# Reading a nanobody interface with a DUF7674 protein

The target is a DUF7674 domain-containing protein from a Chloroflexota bacterium.

Target sequence: MIGRRDVEGLVLKTSRSFAVNKDRLDWSQEWSHSRQPHLYILAGIYVRHMIVLSARGRRQDFPAGFQLIEEMLLEGDDYVRELAIHGFLEGFQTSDRPDDFVPYLLPVSKWWWEELELFWDSKVESLGSSGRPKPAEMSHP

Starting nanobody, numbered sequentially along the chain: QVQLVESGGGLVQVGGSLRLSCVVSGSSDYIGVMGWYRQAPGKRREMVADISIEGGQRYAGSVKGRFTISRDNAKKTSYLQMNNVKPEDTGVYYCRLIAWRMYWGQGTQVTVSS

Computed backbone of the complex, before any changes:
Amino acid sequence: MIGRRDVEGLVLKTSRSFAVNKDRLDWSQEWSHSRQPHLYILAGIYVRHMIVLSARGRRQDFPAGFQLIEEMLLEGDDYVRELAIHGFLEGFQTSDRPDDFVPYLLPVSKWWWEELELFWDSKVESLGSSGRPKPAEMSHP
Amino acid sequence: QVQLVESGGGLVQVGGSLRLSCVVSGSSDYIGVMGWYRQAPGKRREMVADISIEGGQRYAGSVKGRFTISRDNAKKTSYLQMNNVKPEDTGVYYCRLIAWRMYWGQGTQVTVSS
């Protein structure tokens, strides 16, 4: 089970360039001065970092990043799963380069990516309610 | 229960101006990053602008120089000033709040007509 307190350390392990640079990114001031980490801020600055790397053709950290997102969806508590969907996946999907990330989606993150698209296209009434087949990895709640 | 209510949408002529407002209700002490996203028919949502609690602003390249985001922390409100609007600015505009969780408003329609 991945809990809230595990997330920062796990995220930093996916990308050395992020770990070295996170305090210089936008919103880092809100992160640095909080008594409790604002994990949606962390997700936002991580997503921005990966967008910049993608625009520069530097995608070597993406497999590790998306493997972590998959693990958060499978092994996270409710907050961590919500963060994976809304903080990370939705962040990449609402960027100016969403298609750069599609090849790195894994089965559970791909399912949620597609559920997000259906929800925001008004094709379902609530997120996750499309009725599409879930990947086998999600059959073990 | 946190709720975000957008207002100020409507019809605006190309080259004109419009001001959107988003009021946060039911929140606790922390109101973090406030932002605006938009979605045109057949397109994904895209970030338009956001503003940190200390006033740090970011903009999508397509609106930089034309749109200005601001916030009034005492009123728990963010504003999007849209100047020199273009047909490409047409869409539903959504307020977003990052606090301890992420919240979205219901959206307000902006339609740019010639």

All structures here are computed, and the effect of each sequence change is inferred from a prediction, not measured.

## 1. CDR1 and the tip of CDR2

Which direction does binding move with Y30K+G32A+I53M? Nowhere much; the prediction stays about flat. The binder's Y30 hydrogen-bonds to target E30 and leans on H38, while I53 holds the same glutamate through its backbone. Neither K30 nor M53 keeps a lasting contact. However, the methyl of A32 reaches target H38 and I41, and framework W104 gains a hydrogen bond to target E90. Gains and losses may cancel, and the starting design remains the parent sequence.

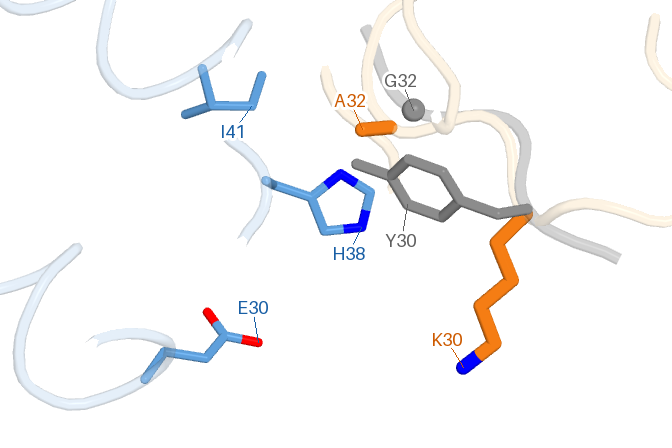
Y30K and G32A near target E30, H38 and I41, with old side chains gray, new ones orange and target residues blue. Each close-up shows one of several predicted models, with close polar atoms joined by dashes; the text goes by what most predictions agree on, which may be fewer bonds.

## 2. The binder's contacts with Q29 and E30

Does Y30L+S52N+E54R sacrifice binding strength? Yes, a great deal is predicted to go, and the variant cannot be placed reliably on the target. Leucine lacks the hydroxyl that Y30 offers target E30, asparagine enlarges a residue skimming target W27, and arginine reverses the charge beside target Q29. Without a trustworthy structure, the cause stays open.

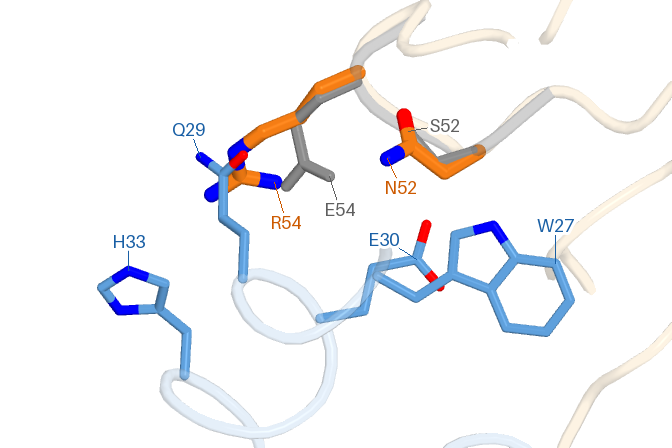
E54R and S52N laid onto the parent's pose, near target W27, Q29, E30 and H33.

## 3. The tip of CDR3

Could W100E+R101F cost the binder some of its grip on the target? Yes, the predicted grip loosens sharply. W100 rests against target Q36 and H38; E100 gives those up, forms a salt bridge with target R4 and keeps the backbone hydrogen bond to Y79. F101 still lies against target Y79 but cannot make arginine's salt bridge to E82. The new charge pair apparently fails to repay these losses in this parent.

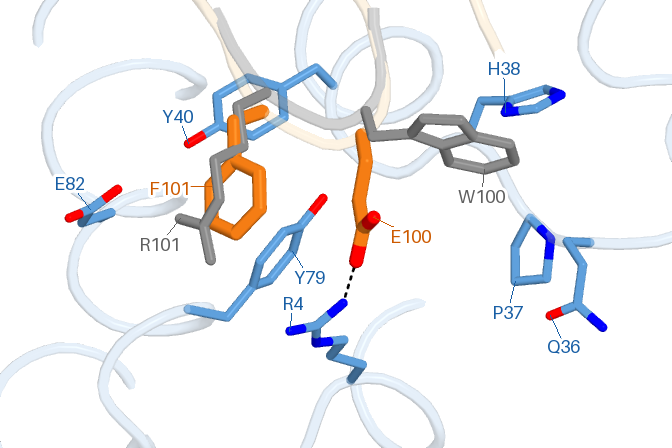
W100E and R101F among target R4, Q36, H38, Y79 and E82.

## 4. A tyrosine and two arginines

Would Y30F+R96H+R101T be a gain or a loss for binding to the target? A large predicted loss, with no dependable model of the complex. F30 drops the hydroxyl that bonds to target E30, and T101 cannot form a salt bridge with target E82. R96 only grazes target W27 in the parent. Removing both arginines also strips positive charge from CDR3, but no single substitution can be blamed.

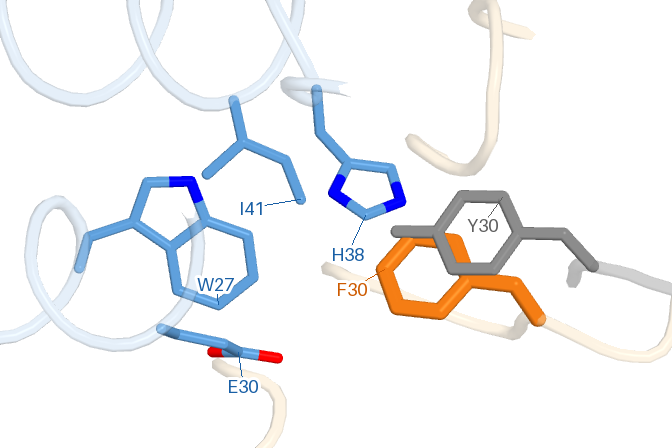
Y30F near target W27, E30, H38 and I41.

## 5. Moving charges in CDR1 and CDR2

Which direction does binding move with G32K+E54Q+R58G? Downward, by prediction. K32 reaches target H38 and I41, while Q54 only brushes the Q29 that E54 leans on. The binder's R58 lies against target R48, positive beside positive. With G58 that contact vanishes, and binder D50 pairs with R48. Relieving the repulsion looks helpful, so the cost may lie in thinner CDR2 packing or the long lysine at 32.

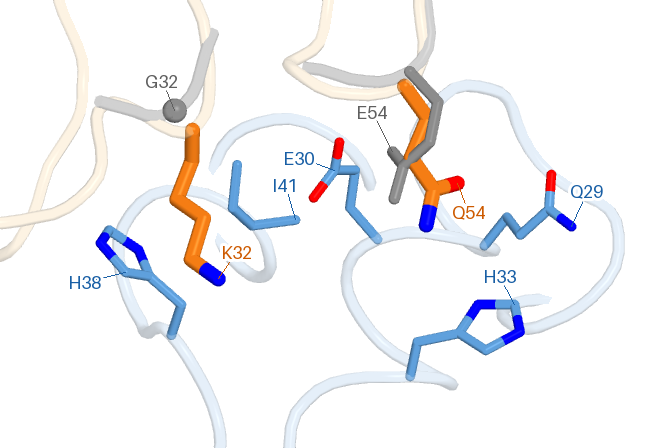
G32K and E54Q near target Q29, E30, H38 and I41.

## 6. CDR2 together with position 100

Does G56V+R58N+W100E sacrifice binding strength? No, predicted strength improves. Neutral N58 stays against target R48 without repelling it, and binder D50 forms a salt bridge with that arginine. Unlike glycine, asparagine removes the charge while keeping the contact, which may explain the gain. V56 just grazes target D26, and E100 gives up tryptophan's packing but retains the backbone bond to target Y79. The three share the credit and are carried forward as the new parent sequence.

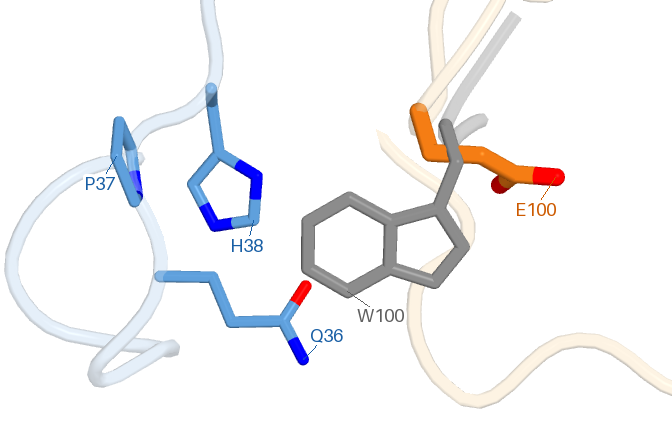
W100E beside target Q36, P37 and H38.

## 7. Around target W27

Could S52N+N58L+A99D cost the binder some of its grip? Yes, the modelled grip becomes far looser. N52 gains contact with target W27 and a hydrogen bond to the backbone of S28, and L58 leaves target R48 for W27. Meanwhile, binder D50 loses its salt bridge, and Y30 and E54 lose their packing. D99 puts a charge where alanine skims target Y40. The added contacts seem to come at the expense of more useful ones.

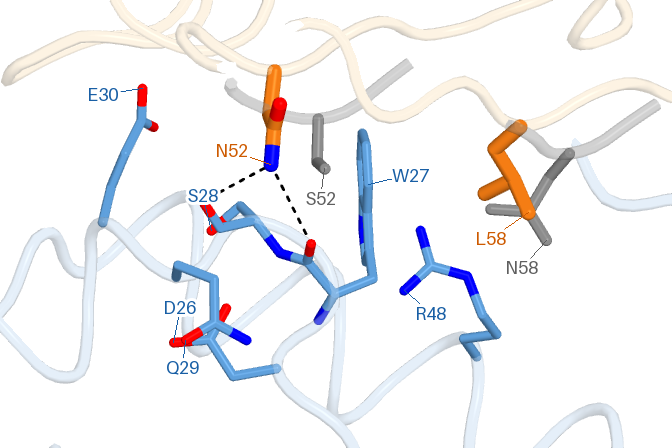
S52N and N58L near target W27, S28, E30 and R48.

## 8. The edges of CDR2

Would S52L+Q57A be a gain or a loss? A predicted loss. S52 lightly touches target W27 and E30, and the larger L52 only brushes E30. Position 57 has no lasting target contact either way. These small differences do not explain the decline.

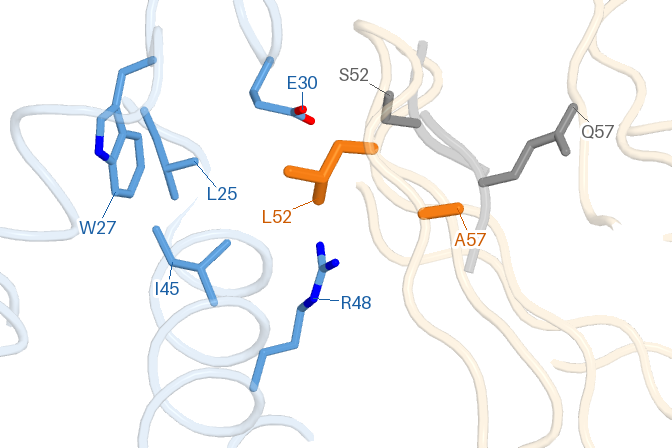
S52L and Q57A near target L25, W27, E30, I45 and R48.

## 9. Three nonpolar replacements

Which direction does binding move with Y30F+V33P+R101I? Nowhere; predicted binding stays about level. F30 loses the hydrogen bond to target E30 but keeps its ring against H38 and I41. P33 retains target I41 and lets go of W27. I101 trades the salt bridge with target E82 for contact with Y40. Neither polar link appears essential here, and the parent sequence is unchanged.

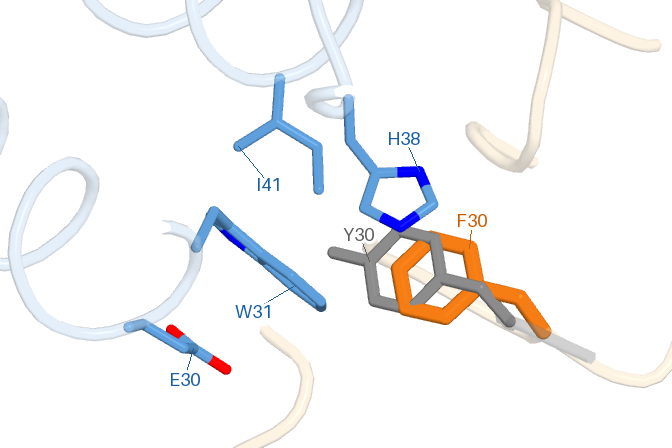
Y30F among target E30, W31, H38 and I41.

## 10. Along CDR3

Does I98L+R101F+M102S sacrifice binding strength? No, it is predicted to improve. L98 keeps target Y40 while releasing W27 and I41. F101 exchanges the salt bridge to target E82 for ring contact with Y79, and the short S102 keeps Y40 but vacates H86.

The binder's R96 now bonds to the backbone of target H86 and pairs with E90, while A99 makes a backbone-to-backbone hydrogen bond with Y40. Shrinking position 102 may let the loop settle more closely, even as binder Y30 loses target E30 and H38. All three substitutions join the parent sequence. W100E and R101F, which fare badly in variant 3, now coexist, so their context matters.

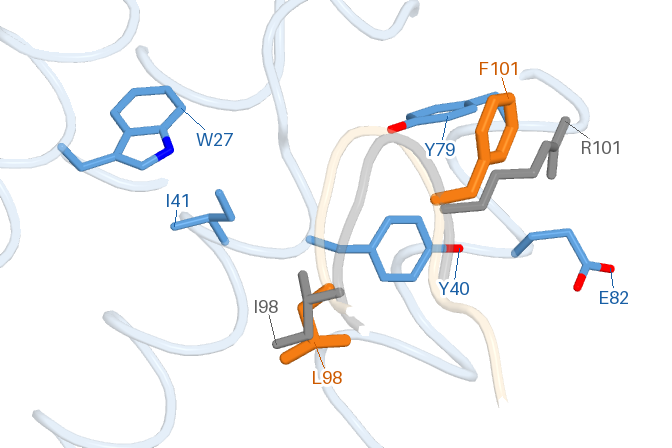
I98L and R101F near target W27, Y40, I41, Y79 and E82.

## 11. Positions 54 and 102

Could E54K+S102W cost the binder some of its grip? Yes, the computed grip loosens. K54 removes a negative charge near target E30, though it only grazes Q29. W102 covers target Y40 and H86 and hydrogen-bonds to E82. Both changes look attractive, and the contacts do not explain the loss.

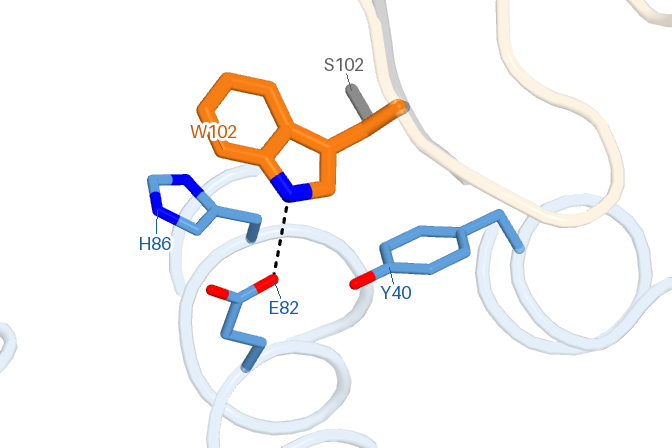
S102W beside target Y40, E82 and H86.

## 12. Either side of the CDR3 tip

Would A99S+S102M be a gain or a loss? A loss, as modelled. A99 nestles against target H38 and bonds to the backbone of Y40, whereas S99 only skims that stretch. M102 regains target H86, but binder R96 loses its bonds to H86 and E90. Methionine may crowd the arginine, or serine may unseat the loop.

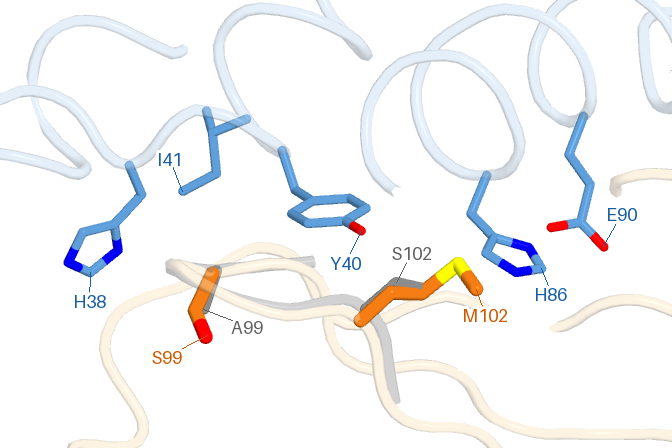
A99S and S102M near target H38, Y40, I41, H86 and E90.

## 13. Larger hydrophobic side chains

Which direction does binding move with I31F+A99F+S102L? Steeply downward, in the prediction. In this parent, I31 sits against target W31 and H38 and bonds to H38 through its backbone; F31 keeps none of this. F99 touches target H38 but loses the backbone bond to Y40. L102 reaches target H86, and binder R96 again loses both its links. The extra bulk probably holds the loops too far out for close hydrogen bonding.

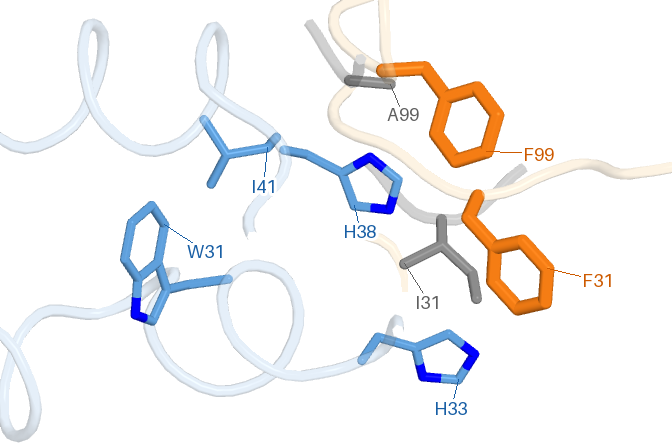
A99F and I31F near target W31, H33, H38 and I41.

## 14. CDR1 shape and the charge at 100

Does G32Y+V33P+E100Q sacrifice binding strength? Yes, heavily by prediction, and no reliable binding arrangement emerges. Y32 puts a large ring where glycine just meets target I41, and Q100 lacks the charge with which E100 now pairs with target R4. Either could matter. P33 is tolerated in variant 9, though with different neighbors.

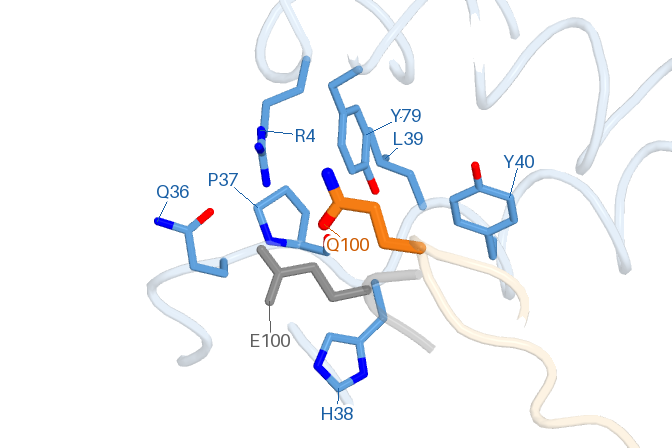
E100Q laid onto the parent's pose, near target R4, Q36, H38 and Y79.

## 15. Two acidic residues

Could D29F+E100M cost the binder some of its grip? Yes, much of the predicted grip goes. D29 only brushes target H38, and F29 finds no lasting partner. M100 keeps the backbone bond to target Y79 but loses the R4 salt bridge and the Q36 contact. That suggests glutamate's charge is useful in this parent, although the change at 29 may contribute.

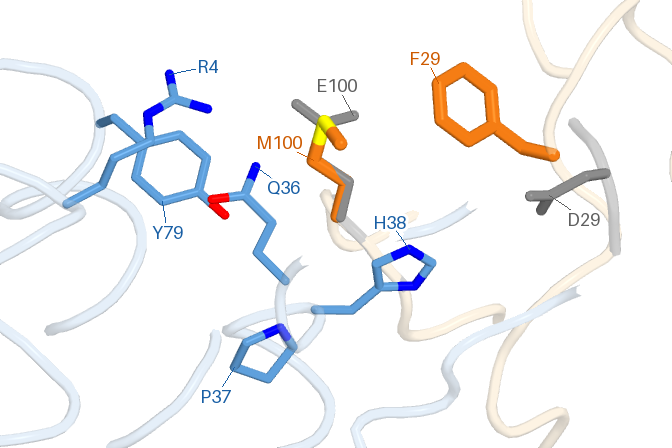
E100M and D29F near target R4, Q36, H38 and Y79.

## 16. One position in each loop

Would I31M+D50R+A99Q be a gain or a loss? A large predicted loss, with the binder's placement left uncertain. R50 replaces the partner of target R48 with a like charge. M31 and Q99 put longer, flexible chains where isoleucine and alanine fit against target H38. Repulsion and crowding are both plausible causes.

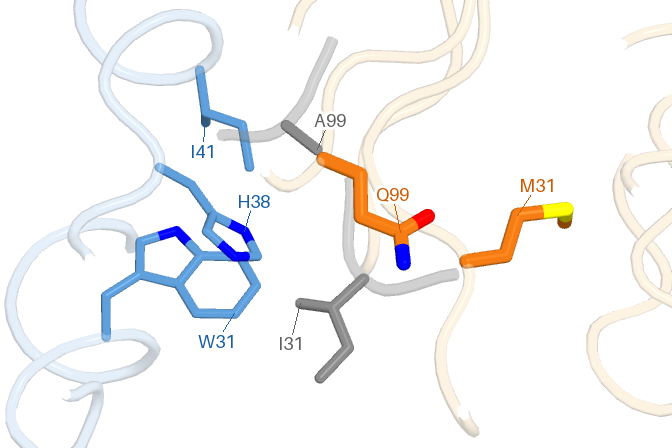
A99Q and I31M laid onto the parent's pose, near target W31, H38 and I41.

## 17. Positions 33 and 54

Which direction does binding move with V33I+E54S? Upward, according to the prediction. I33 keeps valine's contact with target I41 and extends to G44, where the lack of a side chain leaves room on the helix. S54 makes no lasting contact but removes the negative charge near target E30. Binder G61 also gains a backbone hydrogen bond to target D96, and E100 meets H38. Fuller packing and reduced repulsion may both help, and both substitutions are kept.

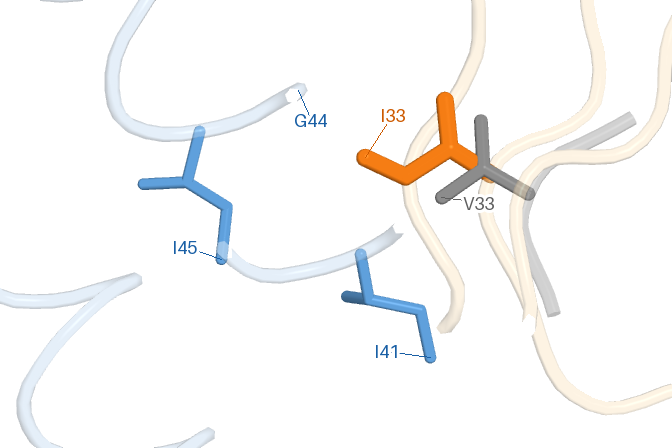
V33I beside target I41, G44 and I45.

## What this target favors

The best design carries V33I+E54S+G56V+R58N+I98L+W100E+R101F+M102S. It is predicted to bind far better than the start, with a confidently modelled interface.

Final sequence: QVQLVESGGGLVQVGGSLRLSCVVSGSSDYIGIMGWYRQAPGKRREMVADISISGVQNYAGSVKGRFTISRDNAKKTSYLQMNNVKPEDTGVYYCRLLAEFSYWGQGTQVTVSS

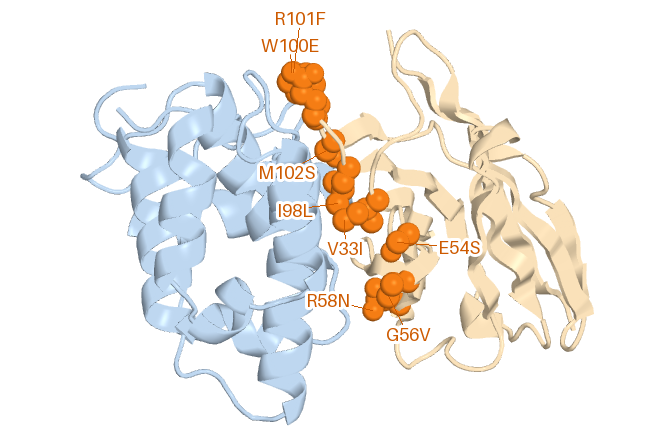
The final complex, with the target pale blue, the binder pale orange and side chains that differ from the start as orange spheres.

The predictions favor a CDR3 that fits closely around target Y40: leucine at 98, alanine at 99 with its backbone bond, and a small serine at 102. In that setting, they favor glutamate at 100 for target R4, phenylalanine at 101 for Y79, and arginine at 96 for E90 and the H86 backbone. Outside CDR3, they favor isoleucine at 33 against target I41 and G44, a small neutral residue at 54, and neutral, polar asparagine at 58 against R48, with aspartate retained at 50.

The binder's framework also carries part of the modelled interface. Its Q39, R45 and W104 meet target W120, Y37 and M47 meet T94, R44 meets P98, and G61 meets D96. None of these is varied here.

The predictions argue against like charges facing target R48 or E30, and against larger residues at binder positions 52, 99 and 102, aromatic or flexible replacements for I31, and anything much bigger than alanine at 32. Because every variant combines substitutions, these preferences remain inferences. Their common thread is that added contacts matter less than preserving backbone hydrogen bonds and well-matched charges.